# Tuning a helical minibinder against RsfS

The starting design was a 63-residue, three-helix minibinder set against the ribosomal silencing factor RsfS from Hydrogenibacillus.

Target: MAQAVAEALLNKKGEDVRILSLRGLSLIADYFVLASGTSRPHVQALYEAAVDVFLERGIRPRIEGAEHRRWVLVDGGSVIVHVFHEEERSYYGLERLWSDAPEVPLPSPAPAP

Starting binder: SSDELEERMIERLAEVYKEKHGDDPYGPIFLAAAIALLRRAVSRNSEELMQEVFERFMKAIQQ

The predicted pose of the binder on its target:
Amino acid sequence: MAQAVAEALLNKKGEDVRILSLRGLSLIADYFVLASGTSRPHVQALYEAAVDVFLERGIRPRIEGAEHRRWVLVDGGSVIVHVFHEEERSYYGLERLWSDAPEVPLPSPAPAP
Amino acid sequence: SSDELEERMIERLAEVYKEKHGDDPYGPIFLAAAIALLRRAVSRNSEELMQEVFERFMKAIQQ
Repeated sequence: MAQAVAEALLNKKGEDVRILSLRGLSLIADYFVLASGTSRPHVQALYEAAVDVFLERGIRPRIEGAEHRRWVLVDGGSVIVHVFHEEERSYYGLERLWSDAPEVPLPSPAPAP
Repeated sequence: SSDELEERMIERLAEVYKEKHGDDPYGPIFLAAAIALLRRAVSRNSEELMQEVFERFMKAIQQ
């Protein structure tokens, strides 16, 4: 699941896409998938792509923050997706708080030639 | 109850955020994310998860 979401975000040109493993560190989720958008429409395209991945796999995610599109949280159960506006991502500090979480390698990000 | 604990945690986060950062434009967005994750812990009836979420977000405010 986490790898599929990350691939979808990369395909939509998500910036700074990361997968953090919370297994063994937190019971809140198994994985966080993070991405940045360069504009509010880009943030929307990113979180909608993540929603589609969940829906294709029979999961109805909960979505928070879709109105402001500055930090959108897509809760797919074991995988929680965080889509940030790029200008605000570091201010919230989410990655720093889970800086002890191992980063999972991304799927092969091979852009079209 | 878990609902009462959730409300107290949200109030405390909002208070500490305001003490550290004032009424900046990021506060409501930060708190909305904290609420979303606290509600997950409430839906699972897990005070341990609630405490973990609370502590993680409290630490974020203070750093």

Every structure and binding outcome here was computed, not measured.

Helices 2 and 3 formed most of the interface. Along helix 2, binder Y26, I29, F30, A33 and L37 covered a largely hydrophobic patch around target W71, L73, Y91 and Y92, while binder R40 paired with target D75. Helix 3 ran from the target's S26–I28 loop to its L97, W98 and D100. Each mutant was compared with the parent, meaning the best design up to that point.

## 1. R44M

Binder R44, on helix 2, only grazed target L27. With R44M, the binder was predicted to bind about equally well, and the parent was kept. Methionine packed against L27, but binder I29 lost touch with target W71, perhaps an even trade.

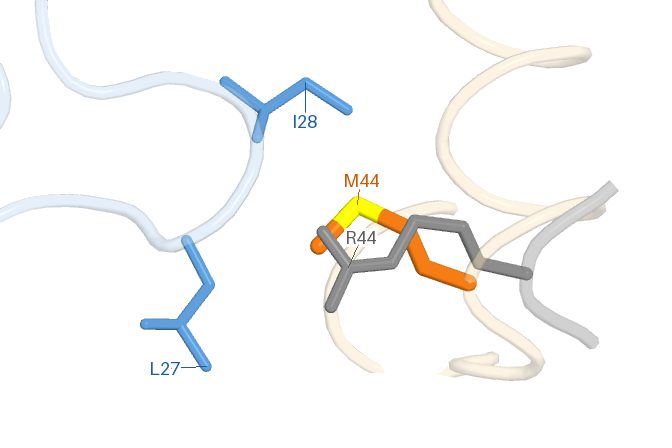
R44M near target L27 and I28, with the old side chain gray, the new one orange and target residues blue. In every panel, a dashed line is a polar contact in that particular model; the description keeps to bonds found in a majority of the models.

## 2. A33I

Binder A33, midway along helix 2, rested on target W71. The A33I mutant appeared to bind more strongly in the prediction and became the parent. Isoleucine reached target E64 and L73 as well as W71, probably filling space that alanine left empty, although binder F57 lost its W71 contact.

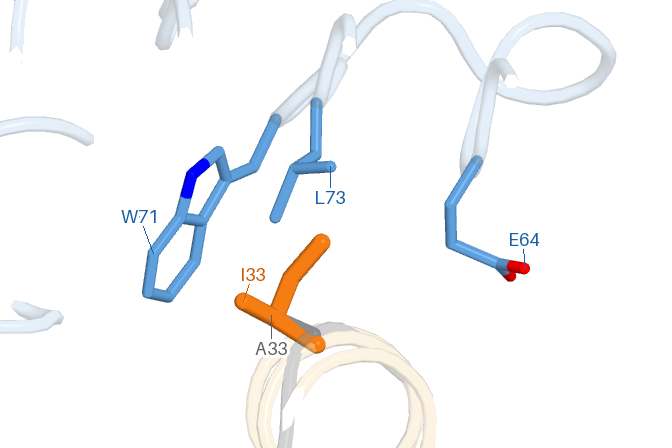
A33I beside target E64, W71 and L73.

## 3. Y26S+E52I+A60Q

Binder Y26 lay against target E88, Y91 and Y92. On helix 3, E52 hydrogen-bonded to target S26 and the L27 backbone, and A60 touched target L97. The predicted outcome was a large loss of binding. No reliable pose emerged, so the cause could not be traced, though removing both an aromatic ring and a hydrogen-bonding carboxylate was plausibly costly.

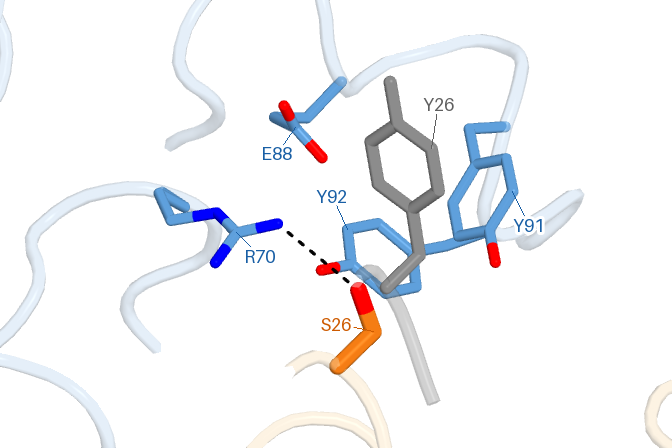
Y26S near target R70, E88, Y91 and Y92.

## 4. Y17L+D24N+A60W

Binder Y17, on helix 1, brushed target Y91, to which the binder's loop residue D24 hydrogen-bonded; A60 met target L97. This mutant was modelled as a weaker binder than the parent. L17 made no lasting contact, N24 kept the hydrogen bond, and W60 packed against target Y92 and L97 while bonding to the Y92 backbone. These contacts did not readily explain the decline.

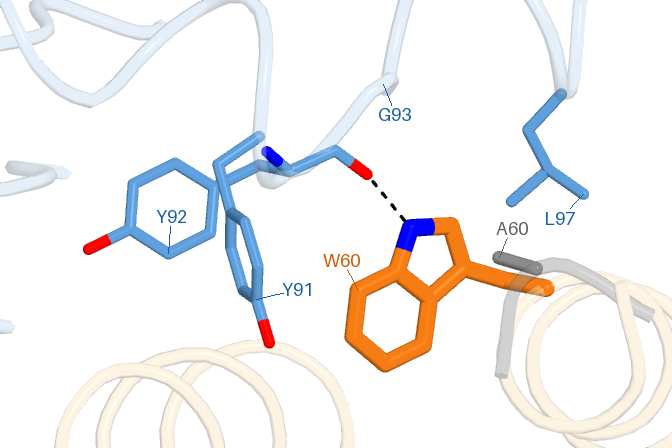
A60W beside target Y91, Y92, G93 and L97.

## 5. R40K

Binder R40 formed a salt bridge with target D75 and hydrogen bonds to the backbone of target I28 and G77. In the R40K mutant, the computed interaction was strengthened, and the mutation was carried forward. Lysine kept those polar interactions and traded packing against target G77 and I80 for I28. Its compact charged tip may have fitted this site better.

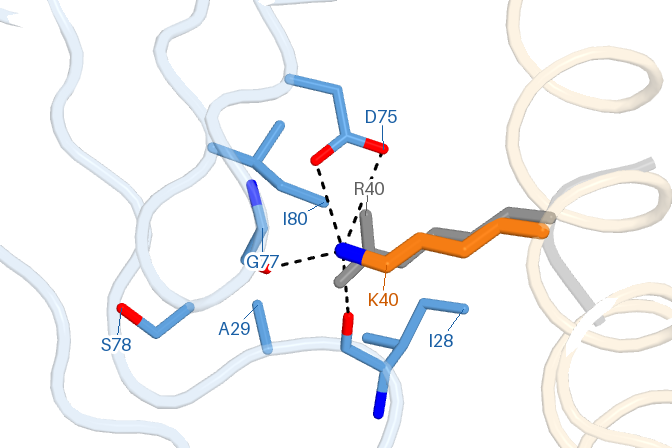
R40K among target I28, D75, G77 and I80.

## 6. Y26L+I29D+E52S

Binder Y26 contacted target E88, Y91 and Y92; I29 sat among target H68, R70, W71 and Y92; and E52 bonded to target S26. Together the mutations sharply diminished predicted affinity. L26 still packed, and D29 gained a salt bridge to R70 and a hydrogen bond to Y92, but it left H68 and W71, while S52 disengaged. The new polar contacts apparently could not repay those losses.

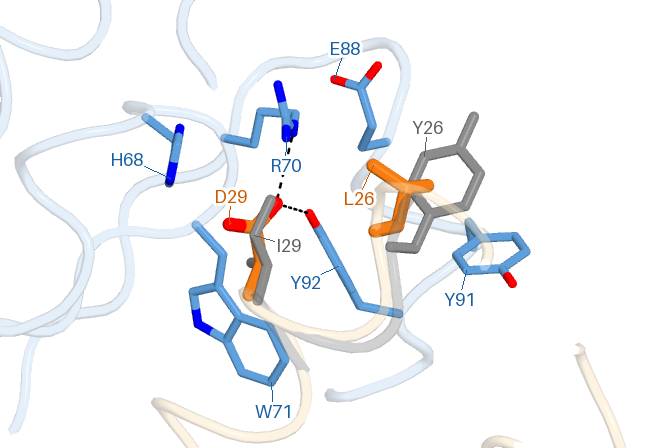
I29D and Y26L near target H68, R70, W71, E88, Y91 and Y92.

## 7. Y26R

Binder Y26, at the start of helix 2, leaned on target E88, Y91 and Y92. With arginine there, the binder was expected to bind about as well, so the parent stayed. R26 covered the same residues, and binder Y17 gained a hydrogen bond to Y91. Arginine's long stem and flat head could presumably stand in for the ring.

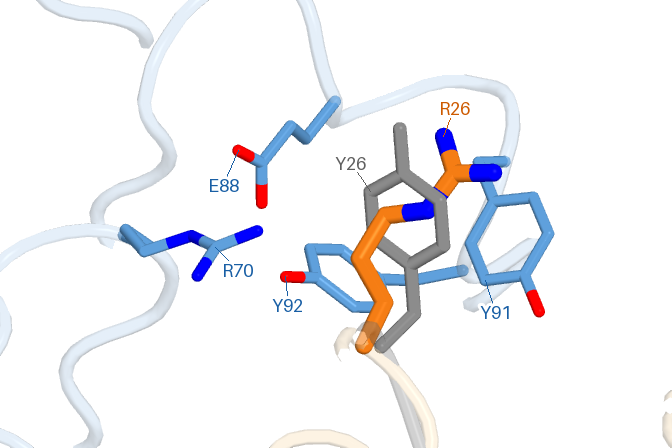
Y26R beside target R70, E88, Y91 and Y92.

## 8. R56K

Binder R56, on helix 3, bonded to the target's L97 backbone, lay against W98 and paired with D100. The R56K mutant was predicted to bind far less strongly. The pose shifted: lysine bonded to the target's Y91 backbone, near the like-charged R96, and helix 2 lost some packing against target Y92 and W71. Charge alone seemed insufficient without arginine's reach and guanidinium group.

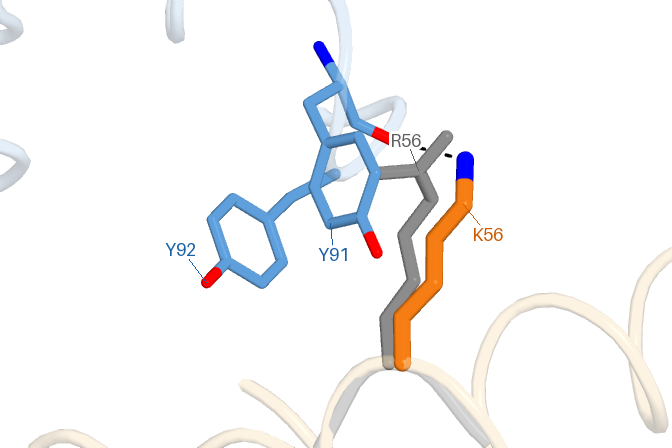
R56K near target Y91 and Y92, with the old binder laid onto the new pose.

## 9. I33M

Binder I33 nestled against target E64, W71 and L73. The computed outcome of I33M was a loss of binding. Methionine touched the same residues, but neighbouring binder A32 lost contact with E64. The site may prefer a stiff, branched side chain to a flexible one.

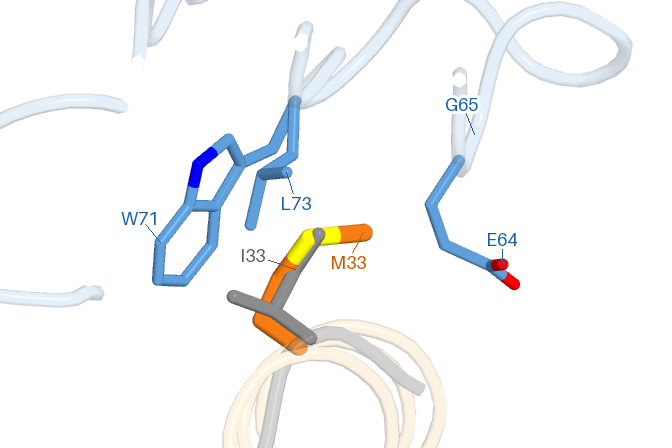
I33M beside target E64, G65, W71 and L73.

## 10. Y17T+A32M+R56F

Binder Y17 skimmed target Y91, A32 touched target E64, and R56 engaged target L97, W98 and D100. This combination was modelled as a much weaker binder and could not be placed with confidence. Phenylalanine cannot form the D100 salt bridge, making R56F a reasonable suspect, though its effect was not isolated.

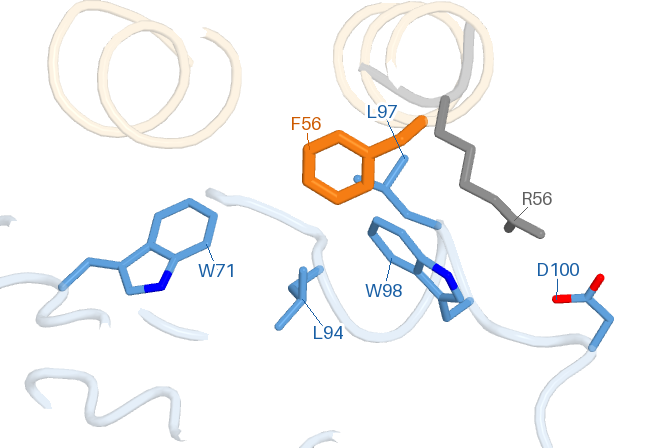
R56F near target W71, L97, W98 and D100, with the mutant laid onto the parent's pose.

## 11. V53I+A60R

On helix 3, binder V53 scarcely reached target I28, and A60 rested on target L97. In this mutant the predicted interaction was strengthened, and both mutations entered the parent. I53 packed against target I28 and W98. R60 kept the L97 contact and bonded to the backbone of target Y91 and Y92, despite the nearby positive charge of target R96. Either mutation, or both, could account for the gain.

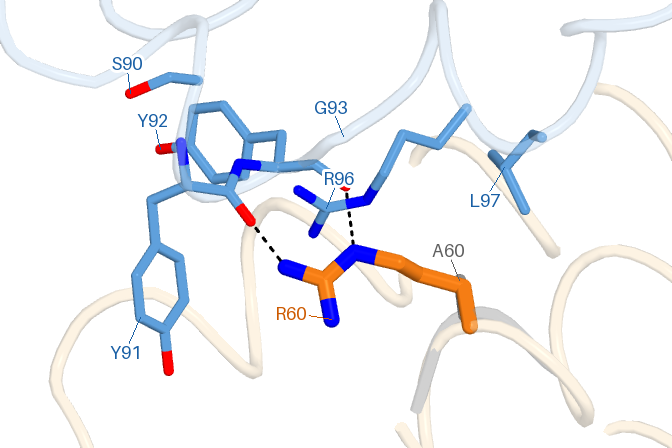
A60R beside target Y91, Y92, R96 and L97.

## 12. I29F+L37W+L49P

Binder I29 contacted target H68, R70, W71 and Y92; L37 met target L73; and L49 covered target L27 and I28. The mutations greatly diminished computed affinity and left no dependable pose. The larger rings may have crowded the interface, and proline may have distorted helix 3.

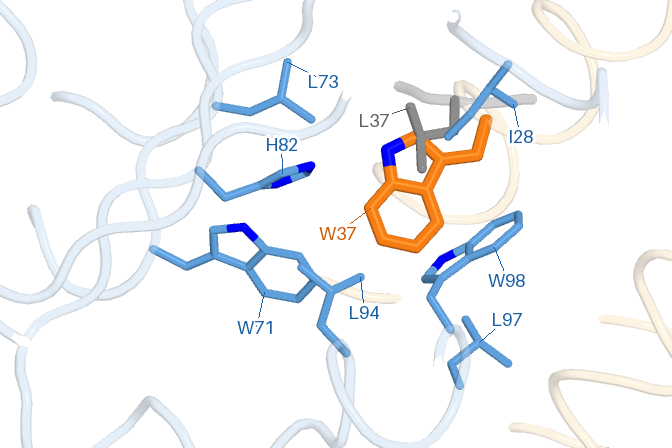
L37W among target I28, W71, L73 and W98.

## 13. Y26R

In the current parent, binder Y26 still lay across target E88, Y91 and Y92. With Y26R, the binder was again predicted to bind about equally well, and the mutation was not kept. Arginine preserved that packing, although binder P25 lost its backbone hydrogen bond to target R70 and binder I29 slipped off target W71.

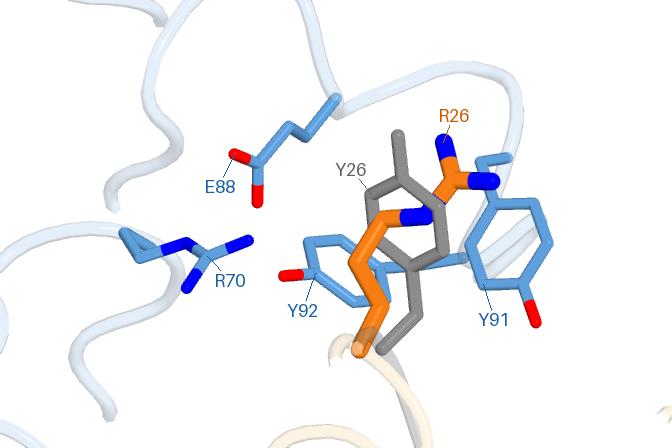
Y26R near target R70, E88, Y91 and Y92.

## 14. E11R+Y26R+R44M

Binder E11, on helix 1, had no stable target contact; Y26 lay on target E88, Y91 and Y92; and R44 now bonded to the target's L27 backbone. The mutant was predicted to bind more strongly and became the parent. R11 stayed unengaged, R26 packed as tyrosine had, and M44 only brushed L27. The P25 and I29 contacts lost in mutant 13 went again. Nothing in these contacts explained the gain.

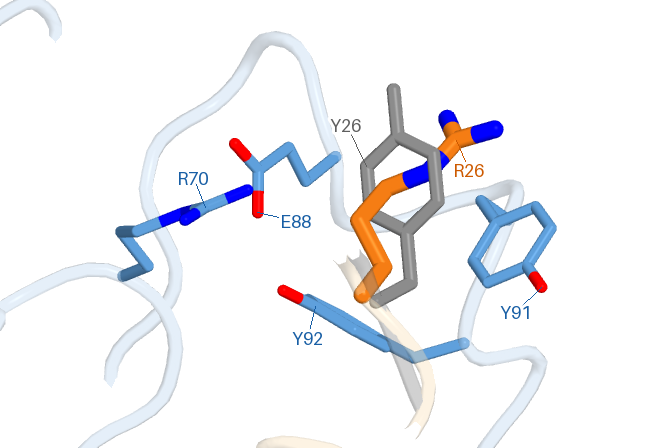
Y26R alongside target R70, E88, Y91 and Y92.

## 15. R26D

Binder R26 stretched over target E88, Y91 and Y92. The modelled outcome of R26D was a large loss of binding. Aspartate formed a salt bridge with target R70 and a hydrogen bond to Y92, but sat close to the negative E88. Repulsion and a smaller packing surface probably outweighed the new bonds.

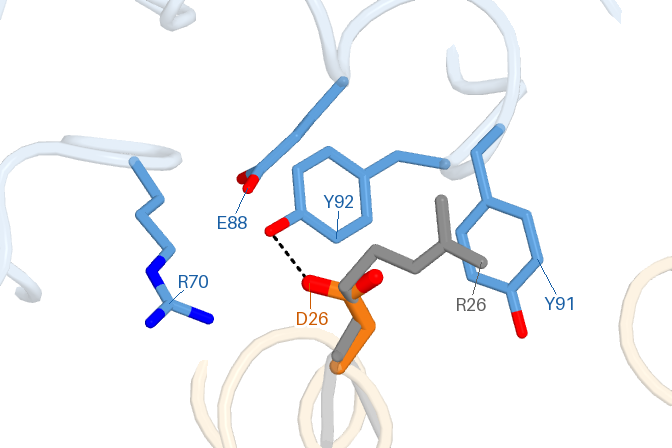
R26D beside target R70, E88, Y91 and Y92.

## 16. D24S+K40A

Binder D24 bonded to target Y91, while K40 held target D75 and the backbone of I28 and G77. This mutant was a far weaker binder in the prediction. Both new side chains made only glancing contacts. Losing those polar anchors likely cost more than a new salt bridge from binder R26 to target E88 returned.

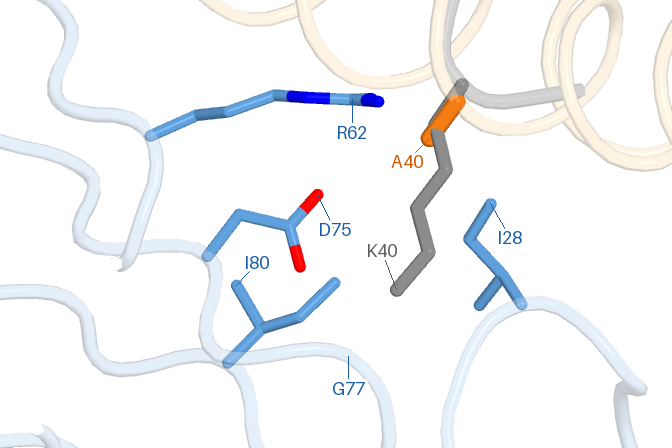
K40A near target I28, R62, D75, G77 and I80.

## 17. R26E+A36N+E52N

Binder R26 covered target E88, Y91 and Y92; A36 touched target E64; and E52 bonded to target S26. Here the computed interaction was greatly weakened. E26 retained only Y92 and N52 let go. N36 added target W71, but binder I33 and L37 lost target E64 and L73, respectively. An acid at position 26 was again suspect, though not separable from the other mutations.

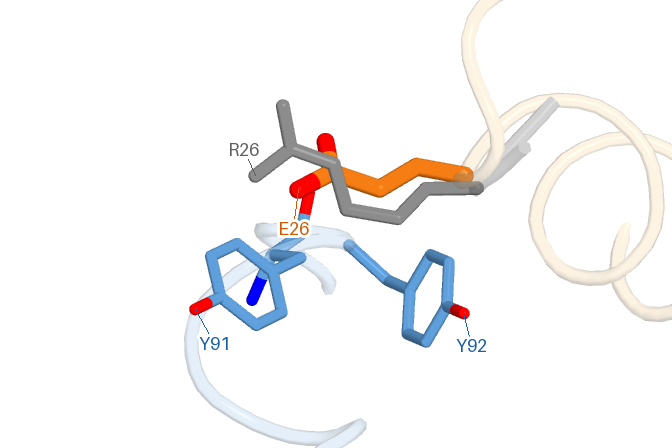
R26E near target Y91 and Y92, with the old binder laid onto the new pose.

## 18. R26Q+R56K+R60I

Binder R26 lay on target E88, Y91 and Y92; R56 held target L97, W98 and D100; and R60 bonded to the target's Y91 and Y92 backbone. Replacing them sharply diminished predicted affinity. The binder sat differently, with Q26 at target R62, I60 on target W71 and Y92, and K56 near target R96. As in mutant 8, losing the D100 anchor may have let it move.

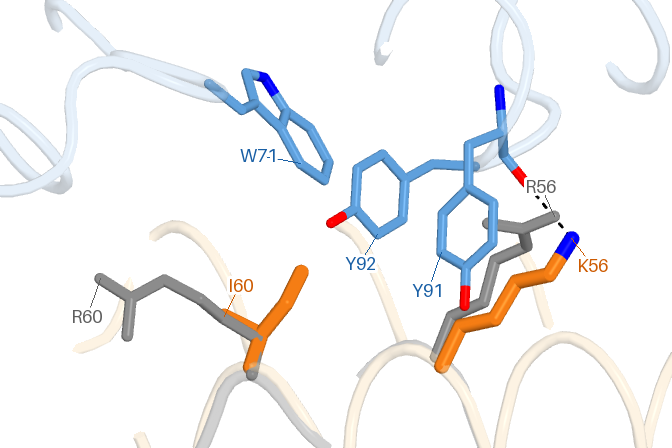
R60I and R56K near target W71, Y91 and Y92, with the old binder laid onto the new pose.

## 19. A32S

Binder A32, on helix 2, touched target E64. With A32S, the binder was expected to bind about equally well, and the parent was retained. Serine made the same contact, suggesting that either small side chain fitted.

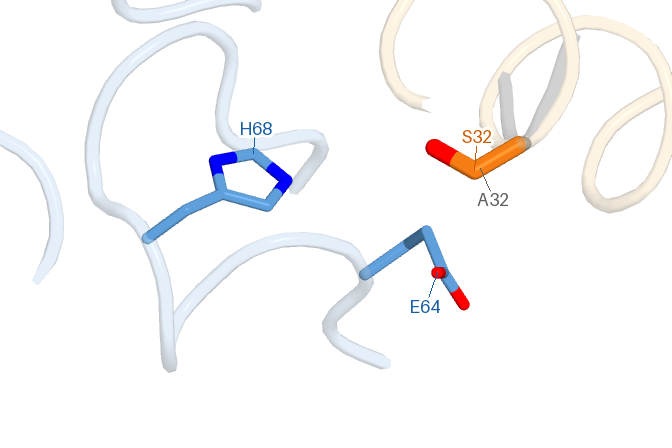
A32S beside target E64 and H68.

## What this target wants

The best design was mutant 14, carrying E11R+Y26R+A33I+R40K+R44M+V53I+A60R. It was predicted to bind far better than the starting design, with a confidently modelled interface.

Final binder: SSDELEERMIRRLAEVYKEKHGDDPRGPIFLAIAIALLRKAVSMNSEELMQEIFERFMKRIQQ

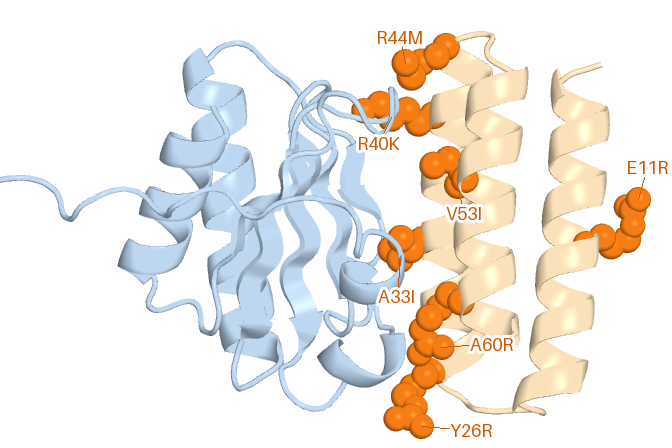
The final complex, with the target pale blue, the binder pale orange and side chains that differ from the start as orange spheres.

The predictions favored a hydrophobic centre held by positively charged anchors. At binder position 33, isoleucine suited target W71 and L73 better than alanine or methionine. The anchors were not interchangeable: lysine was preferred at 40, against target D75 and nearby backbone, and arginine at 56, against target L97, W98 and D100. Isoleucine at 53, packing against target I28 and W98, and arginine at 60, reaching the target's Y91 and Y92 backbone, were favored as a pair. Position 26 accepted tyrosine or arginine, both large enough to span target E88, Y91 and Y92.

The predictions argued most clearly against aspartate at binder position 26 and against replacing R56. They also favored keeping aliphatic residues at binder positions 29, 37 and 49 and the hydrogen-bonding D24 and E52, though that evidence came only from combined mutations.